Antibody recognition of a death-on-curing protein

A tyrosine at the end of a helix is the most distinctive residue of this site on the death-on-curing protein from Pseudomonadota. The binder is an antibody Fv. Nothing here comes from a binding experiment: the structures are computed and every effect is a prediction.

Target: MGEVTEPVWIEAELALAIHDRQLAEHGGPIGVRDAAALESALGRPRNQWAYGESDLCALAAAYAYGVARNHPFTDGNKRTAWVLARLFLALNNVQVGFAPEDAIQMVLALASGSLGEGEVARWFKARLS

Starting Fv: VH: EVQLVESGGGLVQPGGSLRLSCAASGFTFSDYPISWVRQAPGKGLEWVSVIEVGGNTHYADSVKGRFTISRHNSKNTLYLQMNSLRAEDTAVYYCARVIQRAFVWGQGTTVTVSS VL: DIVMTQSPSFLSASVGDRVTITCRASQGVSKYLAWYQQKPGKAPKLLIYAASKLFSGVPSRFSGSGSGTEFTLTISSLQPEDFATYYCQQMYGTPFATFGQGTKLEIK

Co-folded model of the target and the binder:
């Protein structure tokens, strides 16, 4: 009967830095398109945890889904969504293993809207090391 | 140490207004939904309002349209603007942060609505 | 609205006794039930969340169980400082949260 450990969260400053790196590496127009959409995306996993979600893969999926679907940036939303989810898991000592081809396929499915938040969570869960 | 300290309570006539404040310290205020919960004298607990991370708000039916919850994250302060007060709004008002579908409570401030 | 009903409303017990308080929800609330202790003139203190998880700093003599519609709070060996009113609370459905009417525990 243990105490639930609160996750290490990704702050807005870190999310912005990650997005800047994605544009520097892959190109695309810079900037935040909708600051409220970014705040909402970053708040999604925090609200989920406050409301009883303790599965780190589910919280990582919330980051990815929030950014990919809310489109807070002018460009690079899909790559940023993917990187934020992985970073959240890493900050919370969760290792995931995947073939590069599987990751590309998941990111494309998330980007097209064909992959739901629960499916992203299950994708991570299936790949826990 | 984690603290939530309410203030702004007092005596007010029916139809009047009050603004309650809740000062937070010892935790990152912006990371949590924060709620108001009240307790009428000698009675049980009643949820009043919540403001979520990102700004979405929800209200109990009994206060909807009369009360407004807000937060100022840089000041670590939660507010409750109470308008059109009624005798049945008389209570101790607590602010509370929401953790894992439970409340962690402040100290409370007393509001008395009486002629 | 989801109504939470506690039993008993009053309980008198001696130091060292095992005490059980029951909370019933008018509809299923899964595991989203919390227990609070409130002493006169003080704010409630969180004891149990998620039906059975002990909050930080709460003595291990407190435990919770149940899911769905029936929940219990147990104090395994009652201490003098446990004299208080106990509330259960759901945060599953509408409204956002509702509380039981309370159980006043008196120490003989």

Binder residues carry H: for the heavy chain or L: for the light chain, numbered sequentially along each, and target residues have no prefix. The tyrosine is Tyr51, whose helix also presents Gly43, Arg46, Asn47, Trp49 and Ala50. Loops contribute Gly52 and Glu53, along with Glu3, Val4 and Glu6. Each variant is made from, and compared with, the working design, the best so far.

Variant 1. Isoleucine goes in place of both H:Glu52 and H:Gln100. The glutamate lies against Tyr51 and hydrogen-bonds to it. The glutamine touches Trp49 and Gly52, bonding to the Trp49 backbone through its side chain and to the Ala50 backbone through its own. Predicted affinity decreases sharply, and no reliable complex emerges. Isoleucine can make neither side-chain bond, a plausible cause, though the two losses cannot be separated.

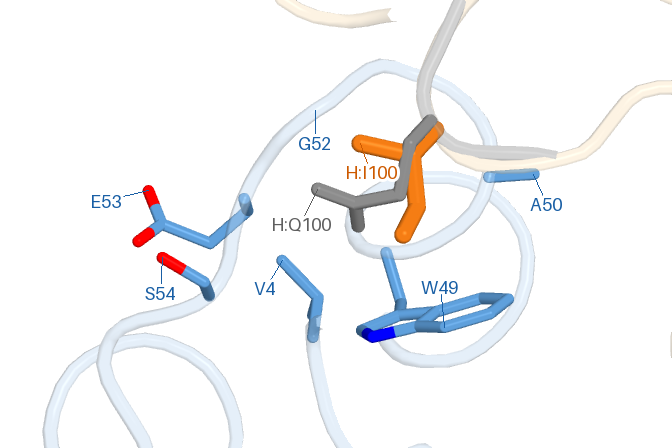
Isoleucine in place of H:Gln100, overlaid on the earlier pose near Trp49, Ala50 and Gly52, with the old side chain gray, the new one orange and target residues blue. Each close-up shows one of several predicted models, with close polar atoms joined by dashes; the text goes by what most predictions agree on, which may be fewer bonds.

Variant 2. Tryptophan stands in place of H:Arg101, which lies along Tyr51, hydrogen-bonds to its backbone and shares a main-chain bond with Ala50. The result is a large decrease in predicted affinity, with the binding position left uncertain. A rigid indole probably cannot match the flexible arginine, which combines nonpolar contact with a reach to the backbone.

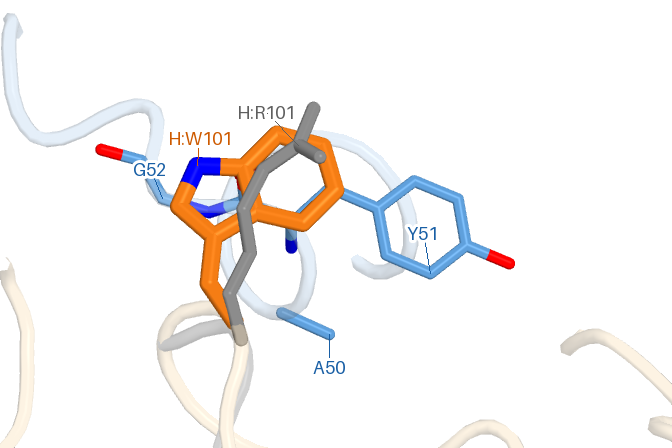
Tryptophan in place of H:Arg101, beside Ala50, Tyr51 and Gly52.

Variant 3. The sole change is threonine in place of H:Gln100, the residue that touches Gly52 and bonds to the backbone at Trp49 and Ala50. Predicted affinity decreases steeply, and the model offers no dependable contacts. Polarity alone is evidently insufficient. Threonine, like isoleucine, branches next to the main chain and lacks the long amide that reaches Trp49.

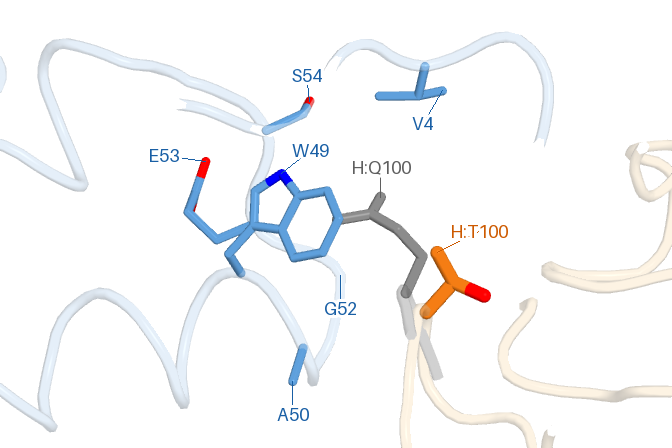
Threonine in place of H:Gln100, with Trp49, Ala50 and Gly52 nearby.

Variant 4. This variant has isoleucine in place of H:Pro33, whose ring rests against Ala50 and Tyr51. A large decrease in predicted affinity follows, and the antibody cannot be placed with assurance. Both side chains are nonpolar, so the likelier trouble is fit: isoleucine may be too long for the space beside the helix.

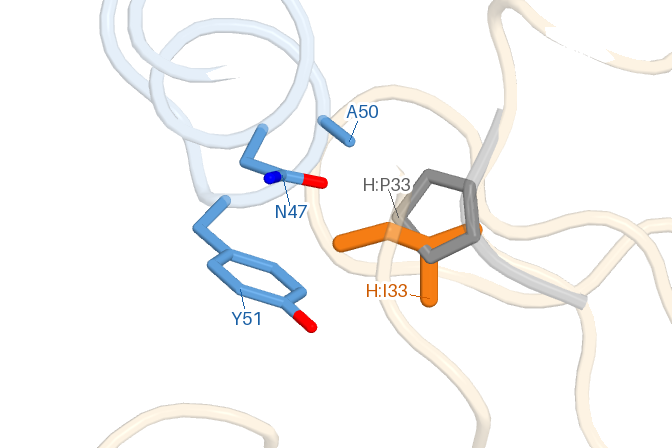
Isoleucine in place of H:Pro33, overlaid on the earlier pose near Asn47, Ala50 and Tyr51.

Variant 5. Glutamine in place of H:Glu52, the hydrogen-bond partner of Tyr51, is paired with arginine in place of L:Ser56, which grazes Glu3. Predicted affinity decreases greatly, with no trustworthy arrangement of the complex. A neutral amide generally accepts a bond from a tyrosine hydroxyl less strongly than a carboxylate does. That could explain the loss, but the arginine may also contribute.

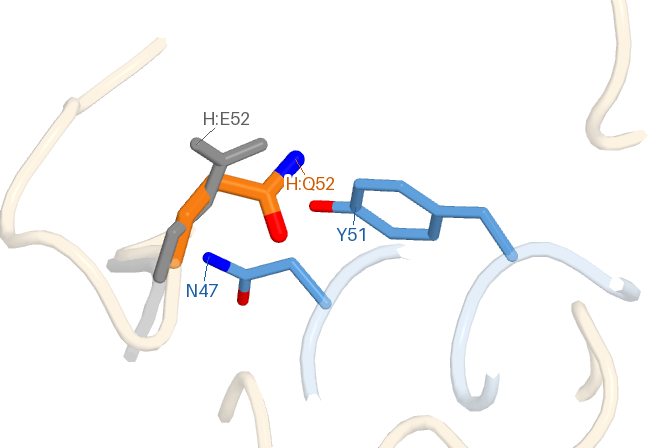
Glutamine in place of H:Glu52, overlaid on the earlier pose beside Asn47 and Tyr51.

Variant 6. Methionine goes in place of H:Ile34, which has no lasting target contact, and isoleucine in place of H:Val98, which touches Ala50 and Tyr51. Predicted affinity is essentially unchanged, so neither is kept. H:Ile98 meets the same two residues, H:Met34 meets none, and L:Met91 now reaches Tyr51. The extra carbon at H:98 seems to fit without adding anything.

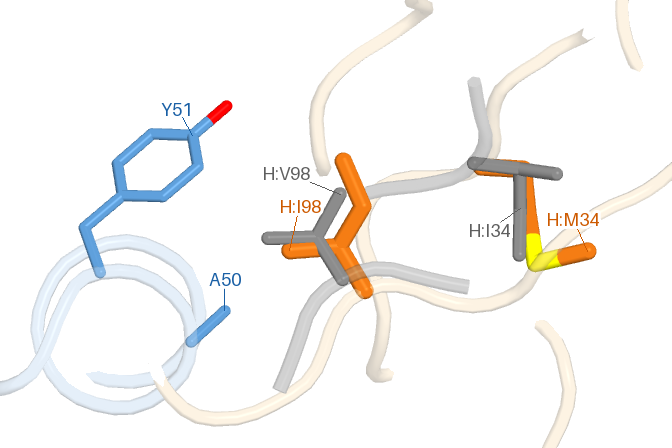
Isoleucine in place of H:Val98 and methionine in place of H:Ile34, with Ala50 and Tyr51.

Variant 7. Proline takes the place of L:Phe96, which leans on Tyr51. Predicted affinity holds level, and the phenylalanine stays. The proline makes no consistent contact, but L:Met91 and L:Thr94 now touch Tyr51. Neighbours in this loop appear able to compensate for the missing ring.

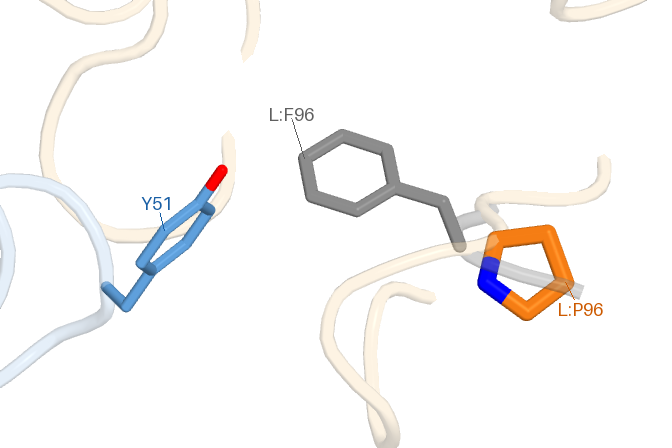
Proline in place of L:Phe96, with Tyr51.

Variant 8. Tryptophan is put in place of L:Tyr32, which makes no persistent contact with the target. Predicted affinity increases, and this becomes the working design. The larger ring reaches Gly52. Glycine has no side chain to shield its backbone, so it probably offers a flat surface for the indole to cover.

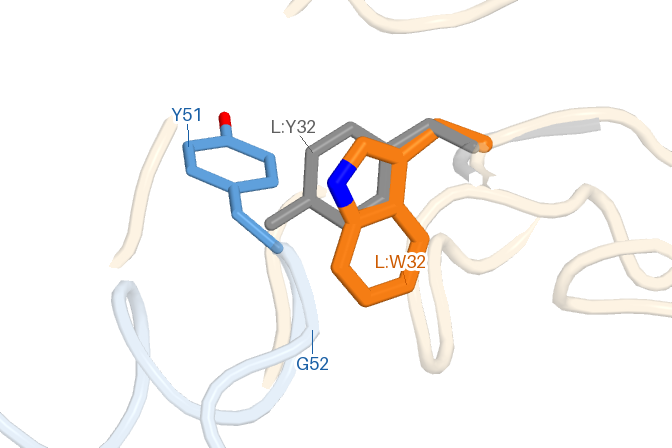
Tryptophan in place of L:Tyr32, near Tyr51 and Gly52.

Variant 9. Threonine comes in place of L:Ser56, at the fringe of the site by Glu3. There is no appreciable change in predicted affinity, and the serine remains. The threonine has no regular target contact, suggesting that the faint touch on Glu3 is worth little.

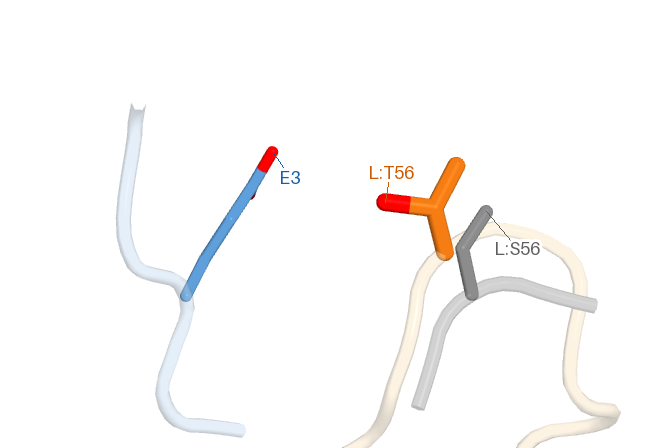
Threonine in place of L:Ser56, with Glu3.

Variant 10. Asparagine goes in place of H:Asp31, which lies against Arg46 in a salt bridge but also sits near the like charge of Glu11. Aspartate goes in place of H:Arg101, the partner of Ala50 and Tyr51. Predicted affinity decreases markedly, and no convincing complex forms. Short, acidic aspartate cannot donate the arginine's bond to the Tyr51 backbone. Variant 2 makes this the likelier cause, although the asparagine's share is unknown.

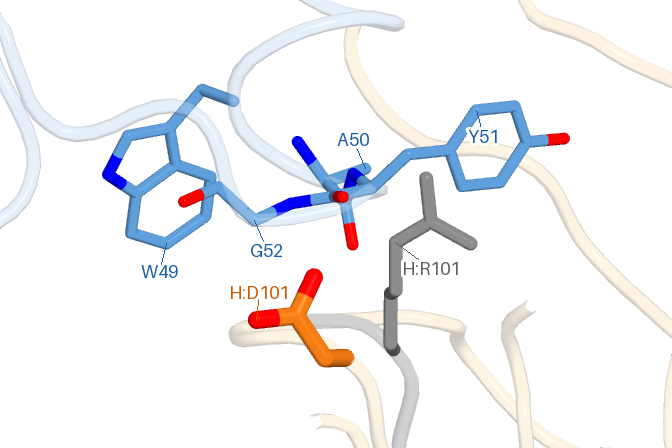
Aspartate in place of H:Arg101, overlaid on the earlier pose near Trp49, Ala50, Tyr51 and Gly52.

Variant 11. Isoleucine stands in place of H:Val53, which touches Gly43, Arg46 and Asn47 and has a backbone hydrogen bond with Asn47. Predicted affinity stays about the same, so valine is retained. Isoleucine still meets Arg46 and Asn47 but loses Gly43 and the bond. Elsewhere, H:Gln100 bonds to the Glu53 backbone, L:Met91 reaches Tyr51, and L:Phe55 takes over from L:Lys53 at Val4. The gains and losses may simply cancel.

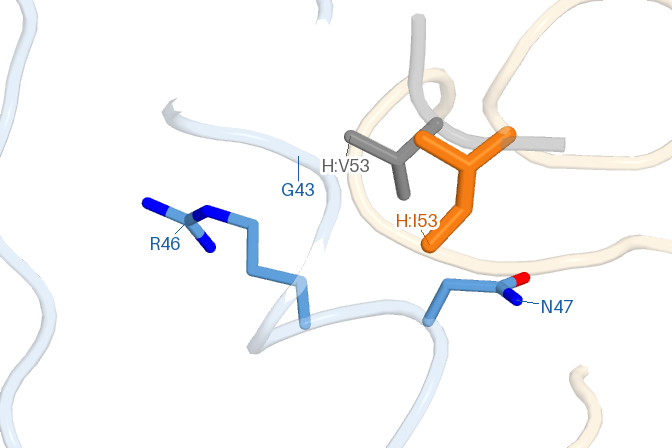
Isoleucine in place of H:Val53, beside Gly43, Arg46 and Asn47.

Variant 12. The replacement is histidine in place of L:Leu54, which just brushes Gly2. It leaves predicted affinity much as it was and is not adopted. The histidine brushes Glu3 instead, probably too lightly for its chemistry to matter.

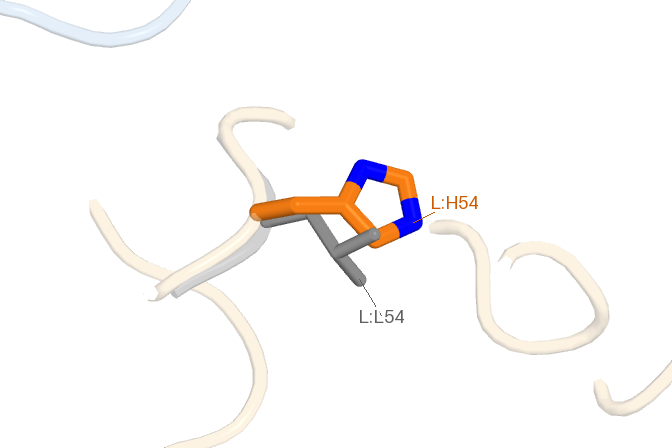
Histidine in place of L:Leu54, with no target residue near enough to be drawn.

Variant 13. Serine in place of H:Gly54, marginally in contact with Glu39, accompanies glycine in place of H:Arg101, which engages Ala50 and Tyr51. The decrease in predicted affinity is large, and the binding geometry is unresolved. Glycine removes the side chain that holds Tyr51 and may loosen the loop. This fits the other replacements at H:101, though an effect of the serine cannot be excluded.

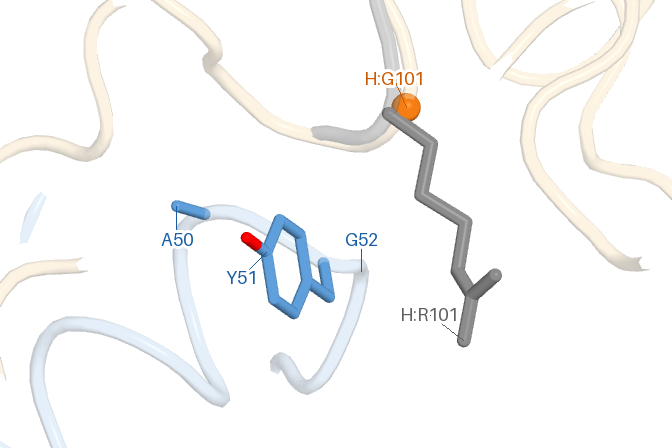
Glycine in place of H:Arg101, overlaid on the earlier pose near Ala50, Tyr51 and Gly52.

Variant 14. Tryptophan in place of H:Arg101, still bonded to Ala50 and Tyr51, is now tested with L:Trp32 present. Predicted affinity decreases sharply, again without a credible complex. The added contact at Gly52 apparently cannot make up for the arginine.

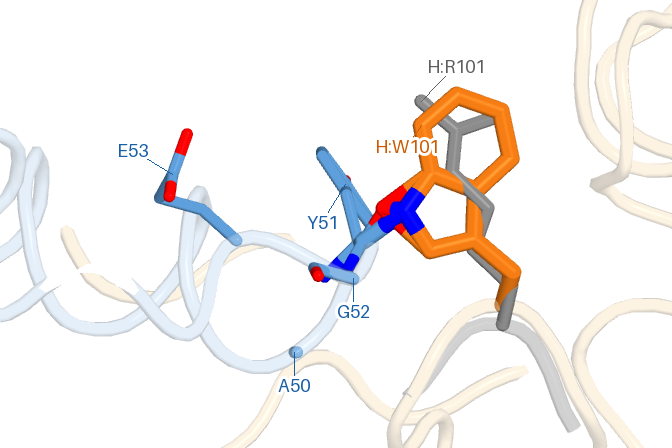
Tryptophan in place of H:Arg101, with Ala50, Tyr51, Gly52 and Glu53.

Variant 15. Glycine goes in place of H:Asp31, salt-bridged to Arg46 and close to Glu11, and serine in place of L:Gly93, which has no sustained target contact. Predicted affinity increases, and both join the working design. H:Gly31 hydrogen-bonds to Arg46 through its backbone. L:Ser93 stays clear of the target, but L:Met91, L:Thr94 and L:Pro95 gather against Tyr51 as L:Phe96 leaves it. Relief of repulsion from Glu11 may offset the lost salt bridge, or the reshaped light-chain loop may be responsible. Neither replacement is tested alone.

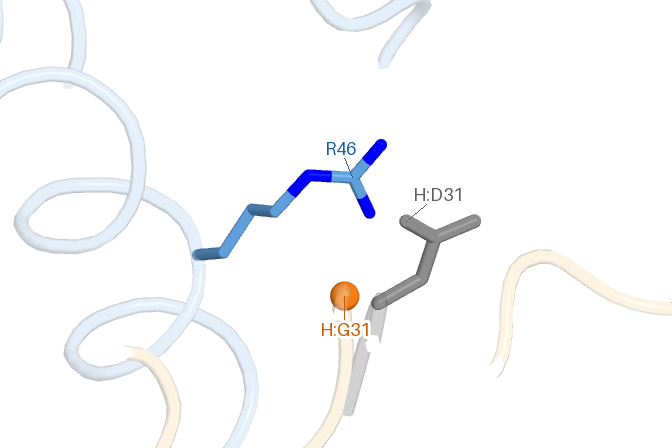
Glycine in place of H:Asp31, beside Arg46.

Variant 16. Leucine goes in place of H:Phe29, which makes no lasting target contact, and valine in place of H:Pro33, which now touches only Ala50. The pair increases predicted affinity and is carried forward. H:Val33 spans Asn47, Ala50 and Tyr51, while H:Gln100 gains a bond to the Glu53 backbone. Valine, one carbon smaller than the isoleucine of variant 4, may fill this space without crowding it. However, the background differs, and H:Leu29, though away from the target, could help by reshaping the loop.

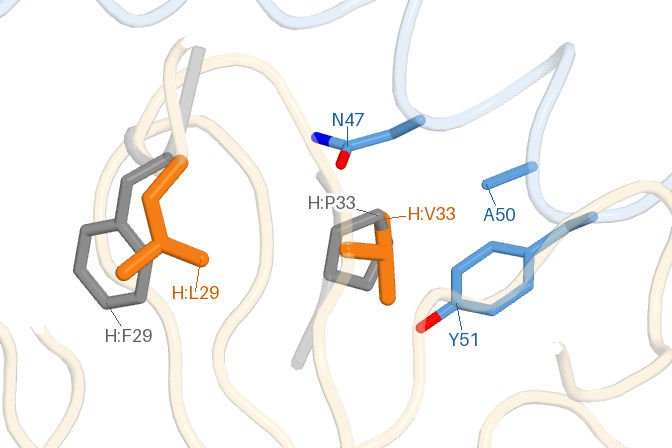
Valine in place of H:Pro33 and leucine in place of H:Phe29, with Asn47, Ala50 and Tyr51.

Variant 17. Leucine in place of framework residue L:Tyr49, which rests on Val4, comes with histidine in place of L:Ser56, which skims Glu3. Predicted affinity hardly moves, and the working design stands. Leucine keeps the Val4 contact, histidine makes no stable one, and L:Leu54 gains a main-chain bond with Gly2. Either nonpolar surface seems adequate against Val4.

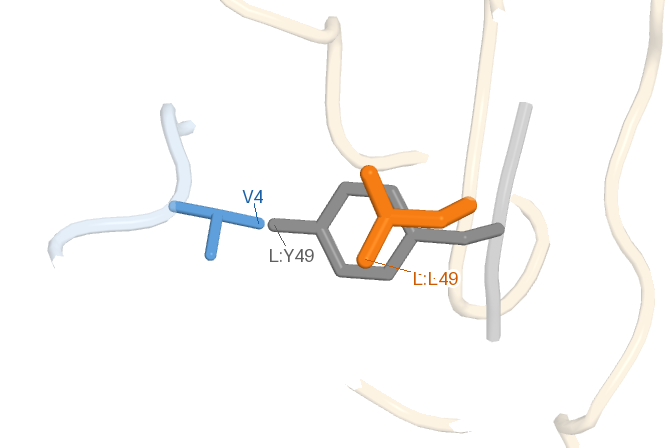
Leucine in place of L:Tyr49, beside Val4.

The best design is variant 16, which carries H:Leu29, H:Gly31, H:Val33, L:Trp32 and L:Ser93. Its predicted affinity shows a large increase over the start, and its interface is modelled with confidence.

Final Fv: VH: EVQLVESGGGLVQPGGSLRLSCAASGFTLSGYVISWVRQAPGKGLEWVSVIEVGGNTHYADSVKGRFTISRHNSKNTLYLQMNSLRAEDTAVYYCARVIQRAFVWGQGTTVTVSS VL: DIVMTQSPSFLSASVGDRVTITCRASQGVSKWLAWYQQKPGKAPKLLIYAASKLFSGVPSRFSGSGSGTEFTLTISSLQPEDFATYYCQQMYSTPFATFGQGTKLEIK

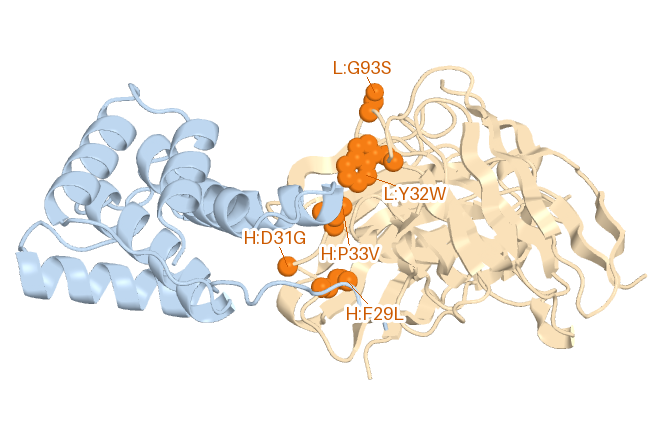
The final complex, with the target pale blue, the binder pale orange and side chains that differ from the start as orange spheres.

The predictions favor a binder that surrounds Tyr51 and hydrogen-bonds to the backbone around it. Long polar side chains, H:Gln100 and H:Arg101, carry those bonds, and shorter or bulkier substitutes are best avoided. H:Glu52 is worth keeping for its bond to Tyr51, though it is only ever changed alongside another residue.

Compact nonpolar residues suit the helix: valine at H:33, where isoleucine is disfavored, and valine or isoleucine at H:53 and H:98. Tryptophan at L:32 covers Gly52, and L:Met91, L:Thr94 and L:Pro95 complete the enclosure of Tyr51. H:Tyr32 bonds to Glu6 but is never varied. Arg46 does not appear to need an acidic partner at H:31, and the replacements tried near Glu3 and Val4 bring no predicted gain.